# Reading the interface between a minibinder and a DUF6036 protein

The target is a DUF6036 domain-containing protein from a Deltaproteobacteria bacterium: MAHLPLNQSLMMEALARLDSLMESSARLIVGGGGAMVLAYDHPLATQDVDAFAAQGGLRMADLDQMAKVVAAEIDIEPDWLNSHFETFTGVLPDDYSSRLRTVYEGGHLQVDALGPEDLLIMKCFAGRDKDRPHARRLIHIADDLDIVDRHLSALVERRYAKAEQAADYFDDLRDDEGL

The starting design is a 64-residue minibinder: QYVILNQSLIKFLIKQAEKILKEGSKDVSKEDAEEMLEALKEAEKKGEELEVPLEMAEDMYAFN

Predicted starting complex, target first:
Amino acid sequence: MAHLPLNQSLMMEALARLDSLMESSARLIVGGGGAMVLAYDHPLATQDVDAFAAQGGLRMADLDQMAKVVAAEIDIEPDWLNSHFETFTGVLPDDYSSRLRTVYEGGHLQVDALGPEDLLIMKCFAGRDKDRPHARRLIHIADDLDIVDRHLSALVERRYAKAEQAADYFDDLRDDEGL
Amino acid sequence: QYVILNQSLIKFLIKQAEKILKEGSKDVSKEDAEEMLEALKEAEKKGEELEVPLEMAEDMYAFN
Repeated sequence: MAHLPLNQSLMMEALARLDSLMESSARLIVGGGGAMVLAYDHPLATQDVDAFAAQGGLRMADLDQMAKVVAAEIDIEPDWLNSHFETFTGVLPDDYSSRLRTVYEGGHLQVDALGPEDLLIMKCFAGRDKDRPHARRLIHIADDLDIVDRHLSALVERRYAKAEQAADYFDDLRDDEGL
Repeated sequence: QYVILNQSLIKFLIKQAEKILKEGSKDVSKEDAEEMLEALKEAEKKGEELEVPLEMAEDMYAFN
């Protein structure tokens, strides 16, 4: 059954309720549409908060039941909090943690969003036309596009899957935006 | 290149494969979606991880 898409207000409520159920600490790193909504004022509603857990605290599996309790309480998608994109984070630069932006901090839970450069790298790998508004927003708020360019070039040299497509997407986006 | 799918992503990709089979996708053929769906369901049933090509996982993950 389809539930209402998550806007920023509903995401913040869900995170606060999750925090209130926790007895131990966790730090989550959010990507995708959730990061756009929480950190970068994007008006797009999204289906989920896609995150992975930093080491040293509760893991995503430890949070799963509490997240489902929250979903039942406010009538949102049971899998609203998930770690789907974690499988794909191997494309990120090693130093992505230096660009994280905190979007929620409570008694037990801290949530950080990926920085604009890192989100843009992941959007380039997705390579989708429908994501172009997200990518356009990210390329204009990023502090250093050379981070993206150098990283994609390095992945192309390593012959990482889809890296050439990602680099082409990025170059096309730069040209379109005059950057 | 290959990636390892955890149970959470396996369950999500089952839904994506079923959606692709129903609606069609320009990036994933119906034959590929059927093969992936069979493998995903078997891994879900066994509670096991599944190793798949990175490009296939990305294309199925991204489908709307």

At the site, the target's helices present F85, F88, F125 and A126, along with the polar H84, T87 and K130. A strand supplies D50, and loops carry R128 and the stretch from R159 to K162. The starting design cannot be placed reliably on the target. All structures and binding effects here come from prediction rather than measurement.

## Mutant 1

What happens when the binder takes Q1→M at its tip, L9→K in helix 1 and A62→F in helix 3?

Result: The mutant is predicted to bind worse. Its placement is still uncertain, so contacts cannot explain why.

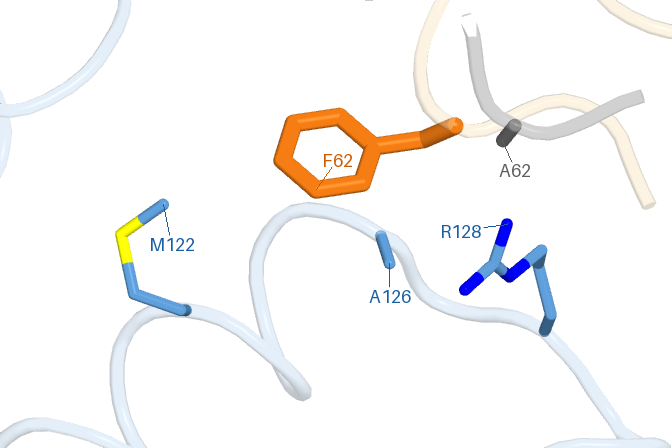
A62→F near target M122, A126 and R128, with the old side chain gray, the new one orange and target residues blue. These views use one predicted model apiece and draw its polar contacts as dashes; the text follows the consensus of the predictions, so the two can differ.

## Mutant 2

How does the starting design respond to L5→V in its first strand, with L54→Y and E55→P in helix 3?

Result: The modelled interaction gets weaker, and no dependable arrangement emerges. Proline can disturb a helix, but its role here is conjecture.

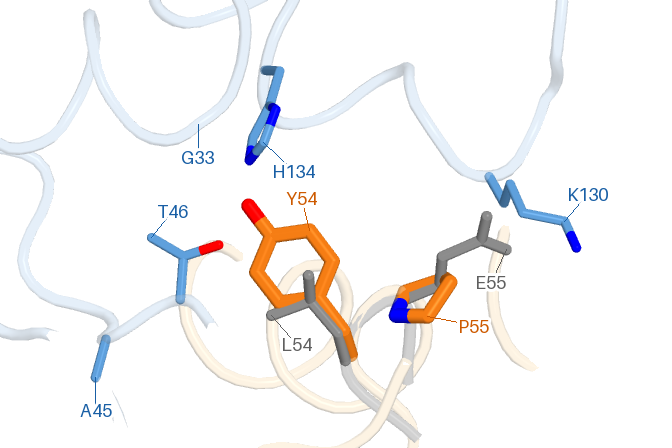
L54→Y and E55→P near target T46, K130 and H134, with the old binder overlaid on the new pose.

## Mutant 3

What if L5→K adds a charge to the strand, while A62→V and N64→Y enlarge side chains near the binder's end?

Result: This combination is inferior by the score, and where it sits remains unresolved.

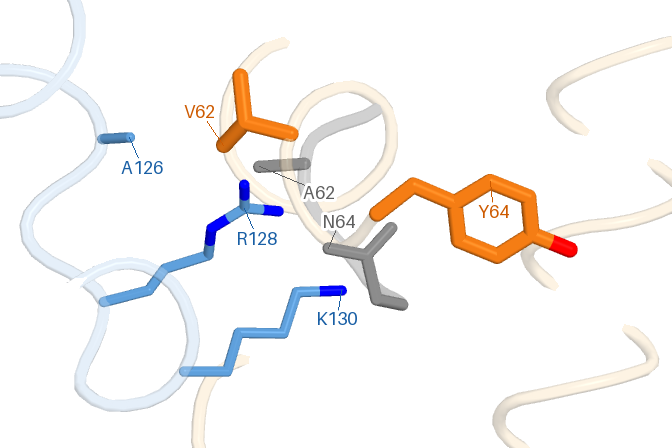
N64→Y and A62→V near target A126, R128 and K130, with the old binder overlaid on the new pose.

## Mutant 4

Suppose Q1→W and E58→Y add aromatic rings, and A57→D puts an acid in helix 3. What follows?

Result: The changes are predicted to weaken binding. There is again no trustworthy interface to interpret.

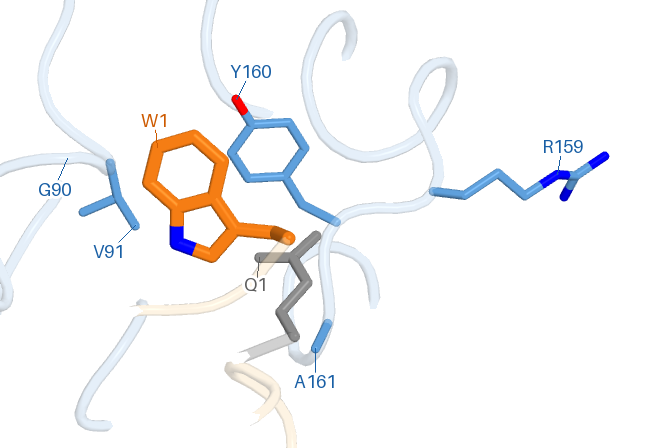
Q1→W near target V91, R159, Y160 and A161.

## Mutant 5

What comes of making helix 3 more hydrophobic through L54→I, A57→V and D59→L?

Result: Predicted binding is worse, with no settled placement. The starting design remains the best design so far.

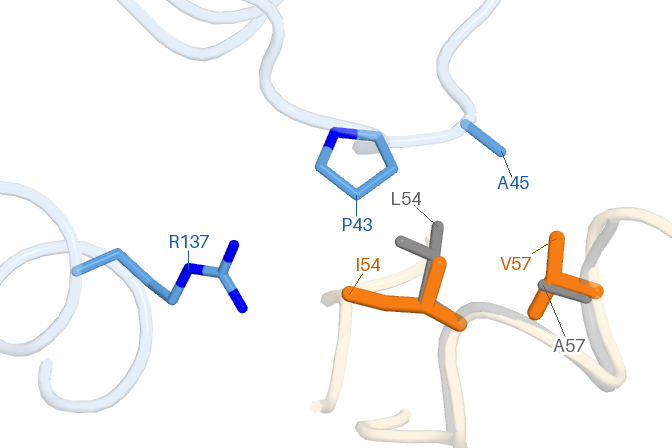
L54→I and A57→V near target P43, A45 and R137, with the old binder overlaid on the new pose.

## Mutant 6

How about V28→I in a loop, together with E58→S and A62→F in helix 3?

Result: The modelled interaction gets much stronger, and all three changes are carried forward. The binder now has a defined position. Its S58 rests against target F88, while F62 meets target A126 and R128 and makes a backbone hydrogen bond to R128. I28 has no lasting contact.

Removing an acid beside F88 and adding a ring near A126 plausibly suit this nonpolar surface, though neither change is tested alone. A62→F also appears in mutant 1, so the accompanying changes matter.

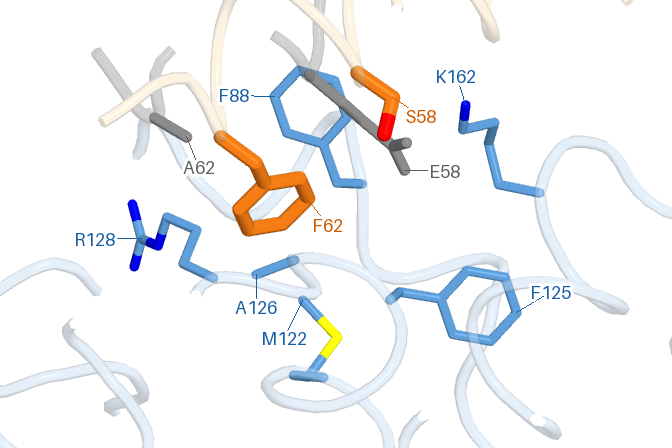
A62→F and E58→S with target F88, F125, A126 and R128.

## Mutant 7

Binder I4 grazes target T87. Y61 hydrogen-bonds to target D50 and lies against H84, F85 and F88, while F62 meets A126 and R128. What do I4→V, Y61→H and F62→L do?

Result: They are predicted to weaken binding greatly, and the binder loses its defined position. Shrinking two neighboring aromatic residues probably removes packing that holds helix 3 on the target.

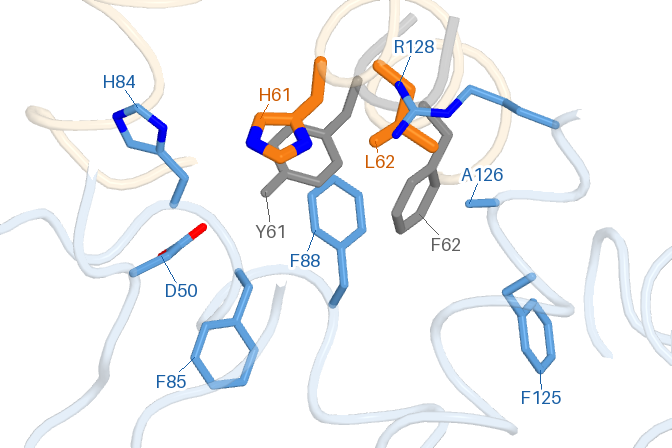
Y61→H and F62→L with target D50, H84, F85, F88, A126 and R128.

## Mutant 8

Binder M56 has no consistent target contact, S58 touches target F88, and F63 only brushes R128. Which way do M56→I, S58→M and F63→Y move the prediction?

Result: The mutant is far superior by the score and becomes the best design so far. M58 reaches target F88, F125 and K162, whereas I56 still lacks a steady partner and Y63 still skims R128. Elsewhere, binder L54 gains contact with target A161, and F62 with F125.

Methionine's long, flexible, nonpolar side chain may fill space that serine leaves empty. The contacts suggest this reading, but the other two changes could contribute.

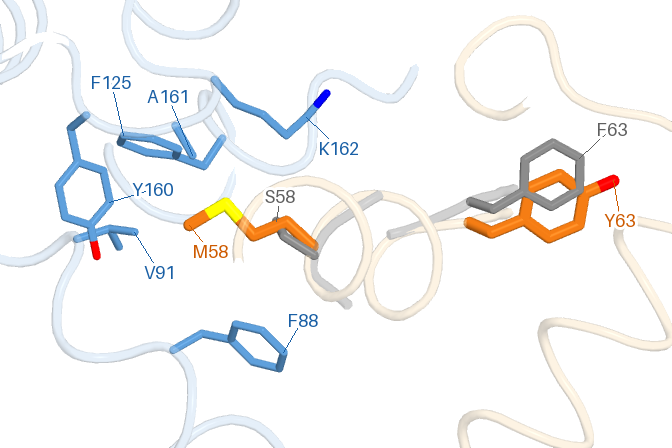
S58→M and F63→Y with target F88, F125, A161 and K162.

## Mutant 9

Binder A57 sits against target F88, Y61 spans D50, H84, F85 and F88, and F62 covers F125 and A126. What should we expect from A57→W, Y61→R and F62→E?

Result: Binding is predicted to be far worse, and the complex can no longer be modelled with confidence. Two charges probably make poor substitutes for rings on this surface, and tryptophan may crowd F88.

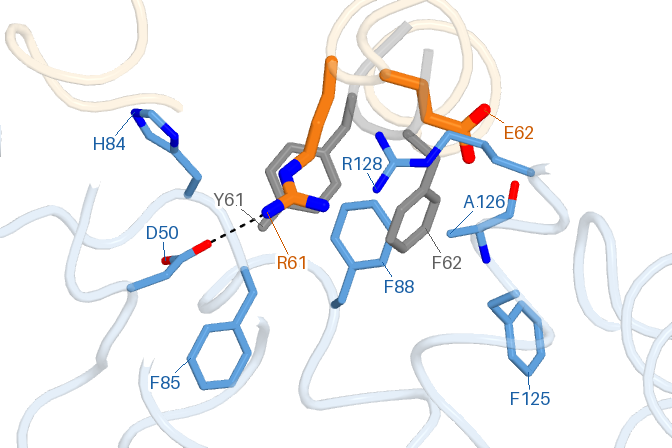
Y61→R and F62→E with target D50, F85, F88, F125 and A126.

## Mutant 10

Binder Q1 hydrogen-bonds to the target backbone at R159 and A161 and touches Y160. In helix 1, L9 contacts target H84, T87 and F88, and F12 contacts H84. What is the effect of Q1→K, L9→I and F12→P?

Result: The modelled interaction gets much weaker. K1 finds no stable partner, I9 keeps T87 and F88 but loses H84, and P12 still touches H84. Binder S8 also loses its hydrogen bond to H84. Proline may distort helix 1, compounding the loss of glutamine's bonds.

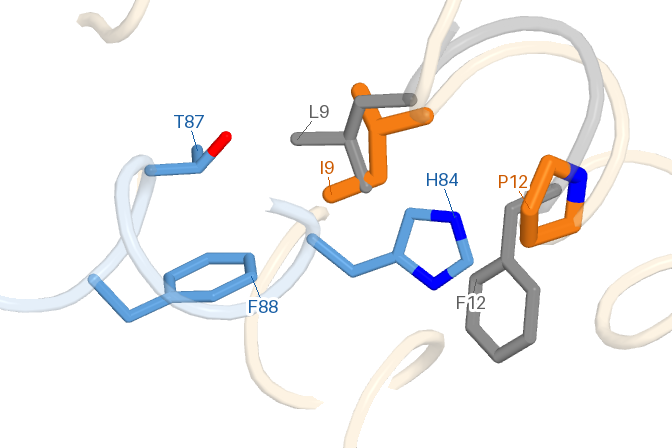
L9→I and F12→P with target H84, T87 and F88.

## Mutant 11

Binder F12 leans on target H84 and E55 on K162, while Y61 joins D50 to the aromatic patch around F85. How do F12→W, E55→Q and Y61→N fare?

Result: By the score, this mutant is far inferior. W12 and Q55 keep their predecessors' partners, but N61 retains only F88. Asparagine seems too short to supply both tyrosine's packing and its bond to D50.

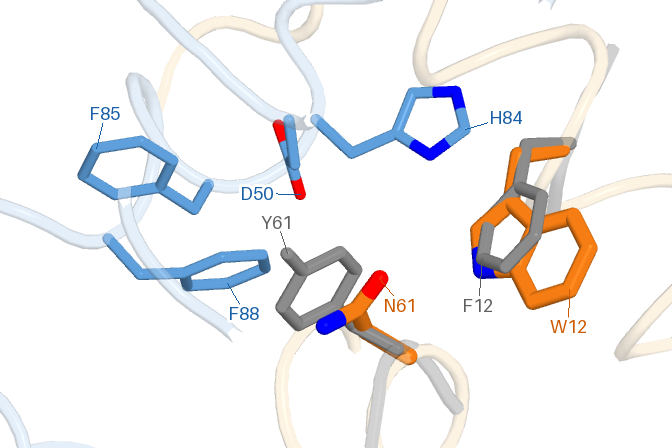
Y61→N and F12→W with target D50, H84, F85 and F88.

## Mutant 12

Binder I4 lies at the edge of target T87, D59 forms a salt bridge with K162, and F62 rests on F125 and A126. What happens with I4→Q, D59→Q and F62→D?

Result: The changes are predicted to weaken binding. Q4 stays peripheral, and Q59 touches K162 without the salt bridge. D62 loses F125, keeps A126 and the backbone bond to R128, and forms its own salt bridge with K162. That new pairing may partly offset the missing ring.

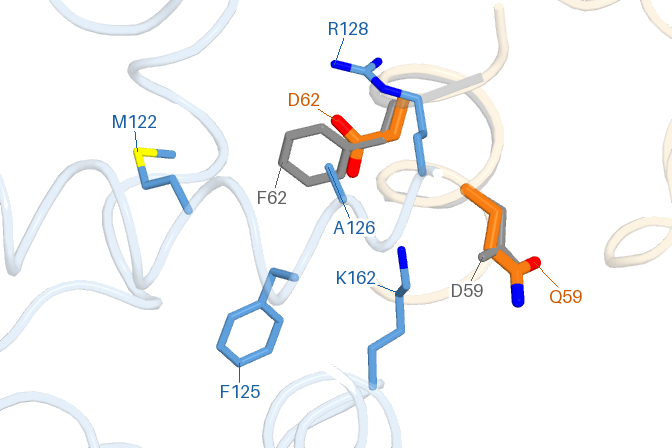
F62→D and D59→Q with target F125, A126, R128 and K162.

## Mutant 13

Binder V3 contacts target T87, S8 hydrogen-bonds to H84, and L9 nestles among H84, T87 and F88. Where do V3→S, S8→Y and L9→Q lead?

Result: The mutant is predicted to bind much worse. S3 hardly reaches T87. Y8 trades H84 for target M60, D64 and N82, hydrogen-bonding to D64, and Q9 bonds to the backbone of target S83 but loses F88. These new contacts apparently fail to repay the lost nonpolar packing and the bond to H84.

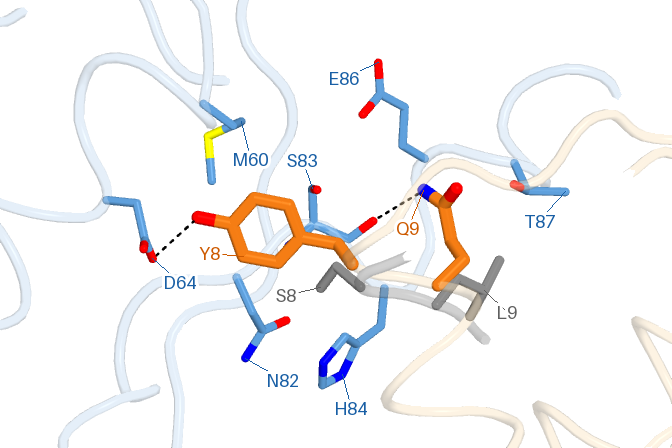
S8→Y and L9→Q with target M60, D64, N82, S83, H84 and T87.

## Mutant 14

Binder L54, A57 and M58 all touch target F88. L54 also reaches Y160 and A161, and M58 reaches F125 and K162. What do you expect of L54→I, A57→I and M58→H?

Result: Predicted binding weakens sharply. I54 and I57 touch only F88, while H58 leaves F88 and hydrogen-bonds to the backbone of F125. Binder F62 gains R128 but loses F125, L9 loses F88, and Y61 loses F85. Such scattered losses suggest that the new shapes shift how the binder sits.

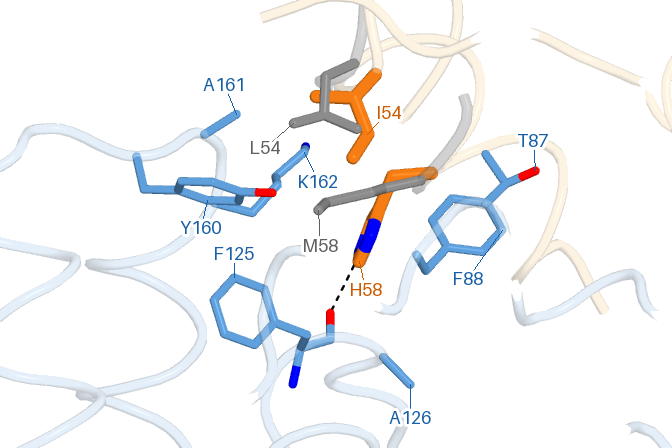
M58→H and L54→I with target F88, F125, Y160, A161 and K162.

## Mutant 15

Binder L54 bridges target F88, Y160 and A161, D59 pairs with K162, and F62 lies over F125 and A126. How does the design take L54→T, D59→T and F62→K?

Result: The modelled interaction becomes far weaker. T54 keeps only A161, and T59 replaces the salt bridge with a hydrogen bond. K62 loses F125 and brings a positive charge close to target R128, while binder Q1 loses its bond to R159. Reduced packing and charge repulsion are both plausible causes.

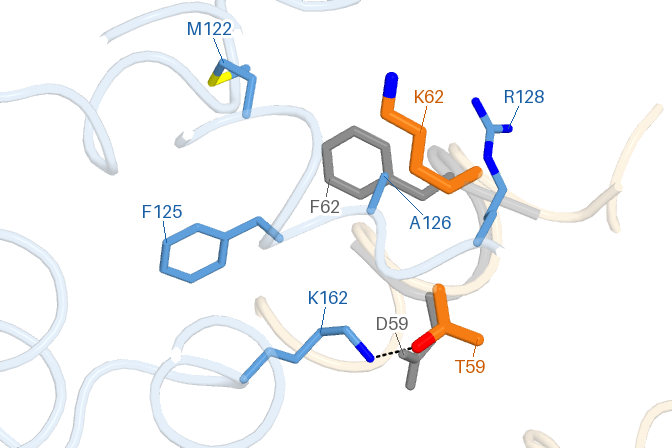
F62→K and D59→T with target F125, A126, R128 and K162.

## Mutant 16

Binder L5 makes glancing contact with target T87, L9 meets H84, T87 and F88, and F62 meets F125 and A126. What follows from L5→V, L9→H and F62→L?

Result: Much worse binding is predicted. V5 has no steady partner, H9 hydrogen-bonds to target S83 and T87 but gives up F88, and L62 contacts A126 and R128 without F125. Binder Y61 switches its hydrogen bond from D50 to T87, and Q1 and S8 lose theirs to R159 and H84. Leucine, though hydrophobic, seems unable to stand in for the ring at 62.

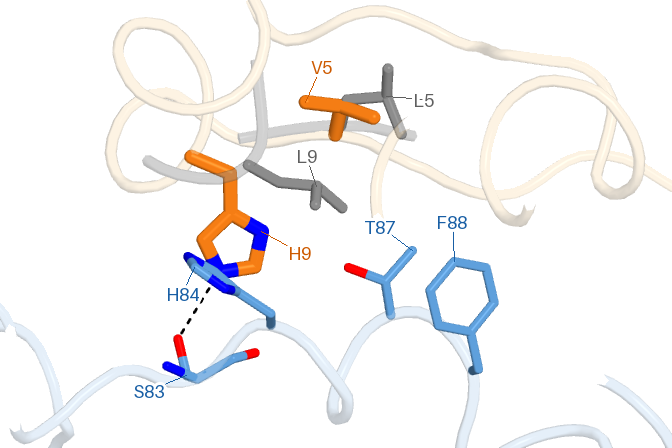
L9→H and L5→V with target S83, H84, T87 and F88.

## Mutant 17

Binder F12 touches target H84, D59 pairs with K162, and Y61 engages D50, H84, F85 and F88. What do F12→Y, D59→I and Y61→L bring?

Result: The mutant is greatly inferior by the score. Y12 stays on H84, but binder S8 loses its bond there, I59 scarcely meets K162, and L61 keeps only F88. The likely cost is that aliphatic side chains can supply neither the salt bridge nor the bond to D50.

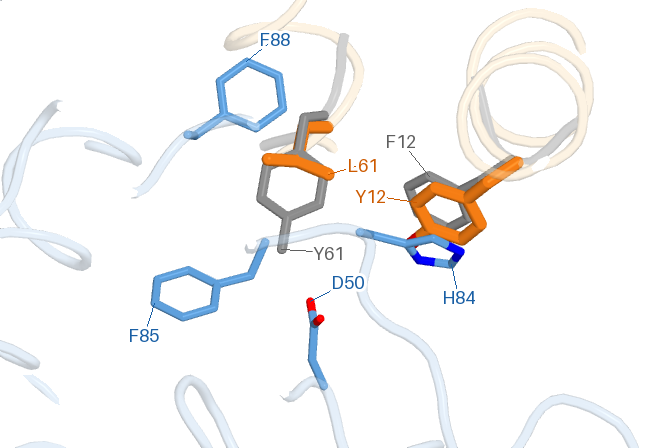
Y61→L and F12→Y with target D50, H84, F85 and F88.

## What does this target want from a binder?

The best design overall is mutant 8: QYVILNQSLIKFLIKQAEKILKEGSKDISKEDAEEMLEALKEAEKKGEELEVPLEIAMDMYFYN

It carries V28→I, M56→I, E58→M, A62→F and F63→Y. It is predicted to bind far better than the starting design, and its interface is modelled with confidence.

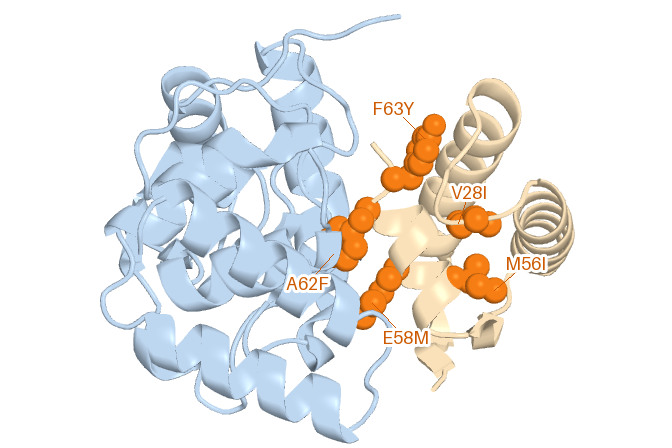
The final complex, with the target pale blue, the binder pale orange and side chains that differ from the start as orange spheres.

The predictions favor a helix 3 that fits closely against the target's aromatic surface. Binder L54 and the small A57 meet target F88, the flexible M58 spans F88 and F125, and the ring of F62 covers F125 and A126. Tyrosine suits position 61, offering a ring to target H84, F85 and F88 and a hydroxyl to D50. Nonpolar binder residues V3, L9 and F12 extend the packing around target H84 and T87.

Around this core, the favored design keeps polar links from binder Q1 to the backbone of target R159 and A161, from S8 to H84, and from the acidic D59 to K162, plus a backbone hydrogen bond between N64 and target K130.

The predictions disfavor combinations that put smaller or charged residues at 61 and 62, polar residues at 9, β-branched residues at 54 or proline in a helix. Because the changes always come in groups, each preference is an inference. The recurring lesson is to preserve packing on target F88 and F125, since mutants that give it up are predicted to bind worse even when they gain new hydrogen bonds.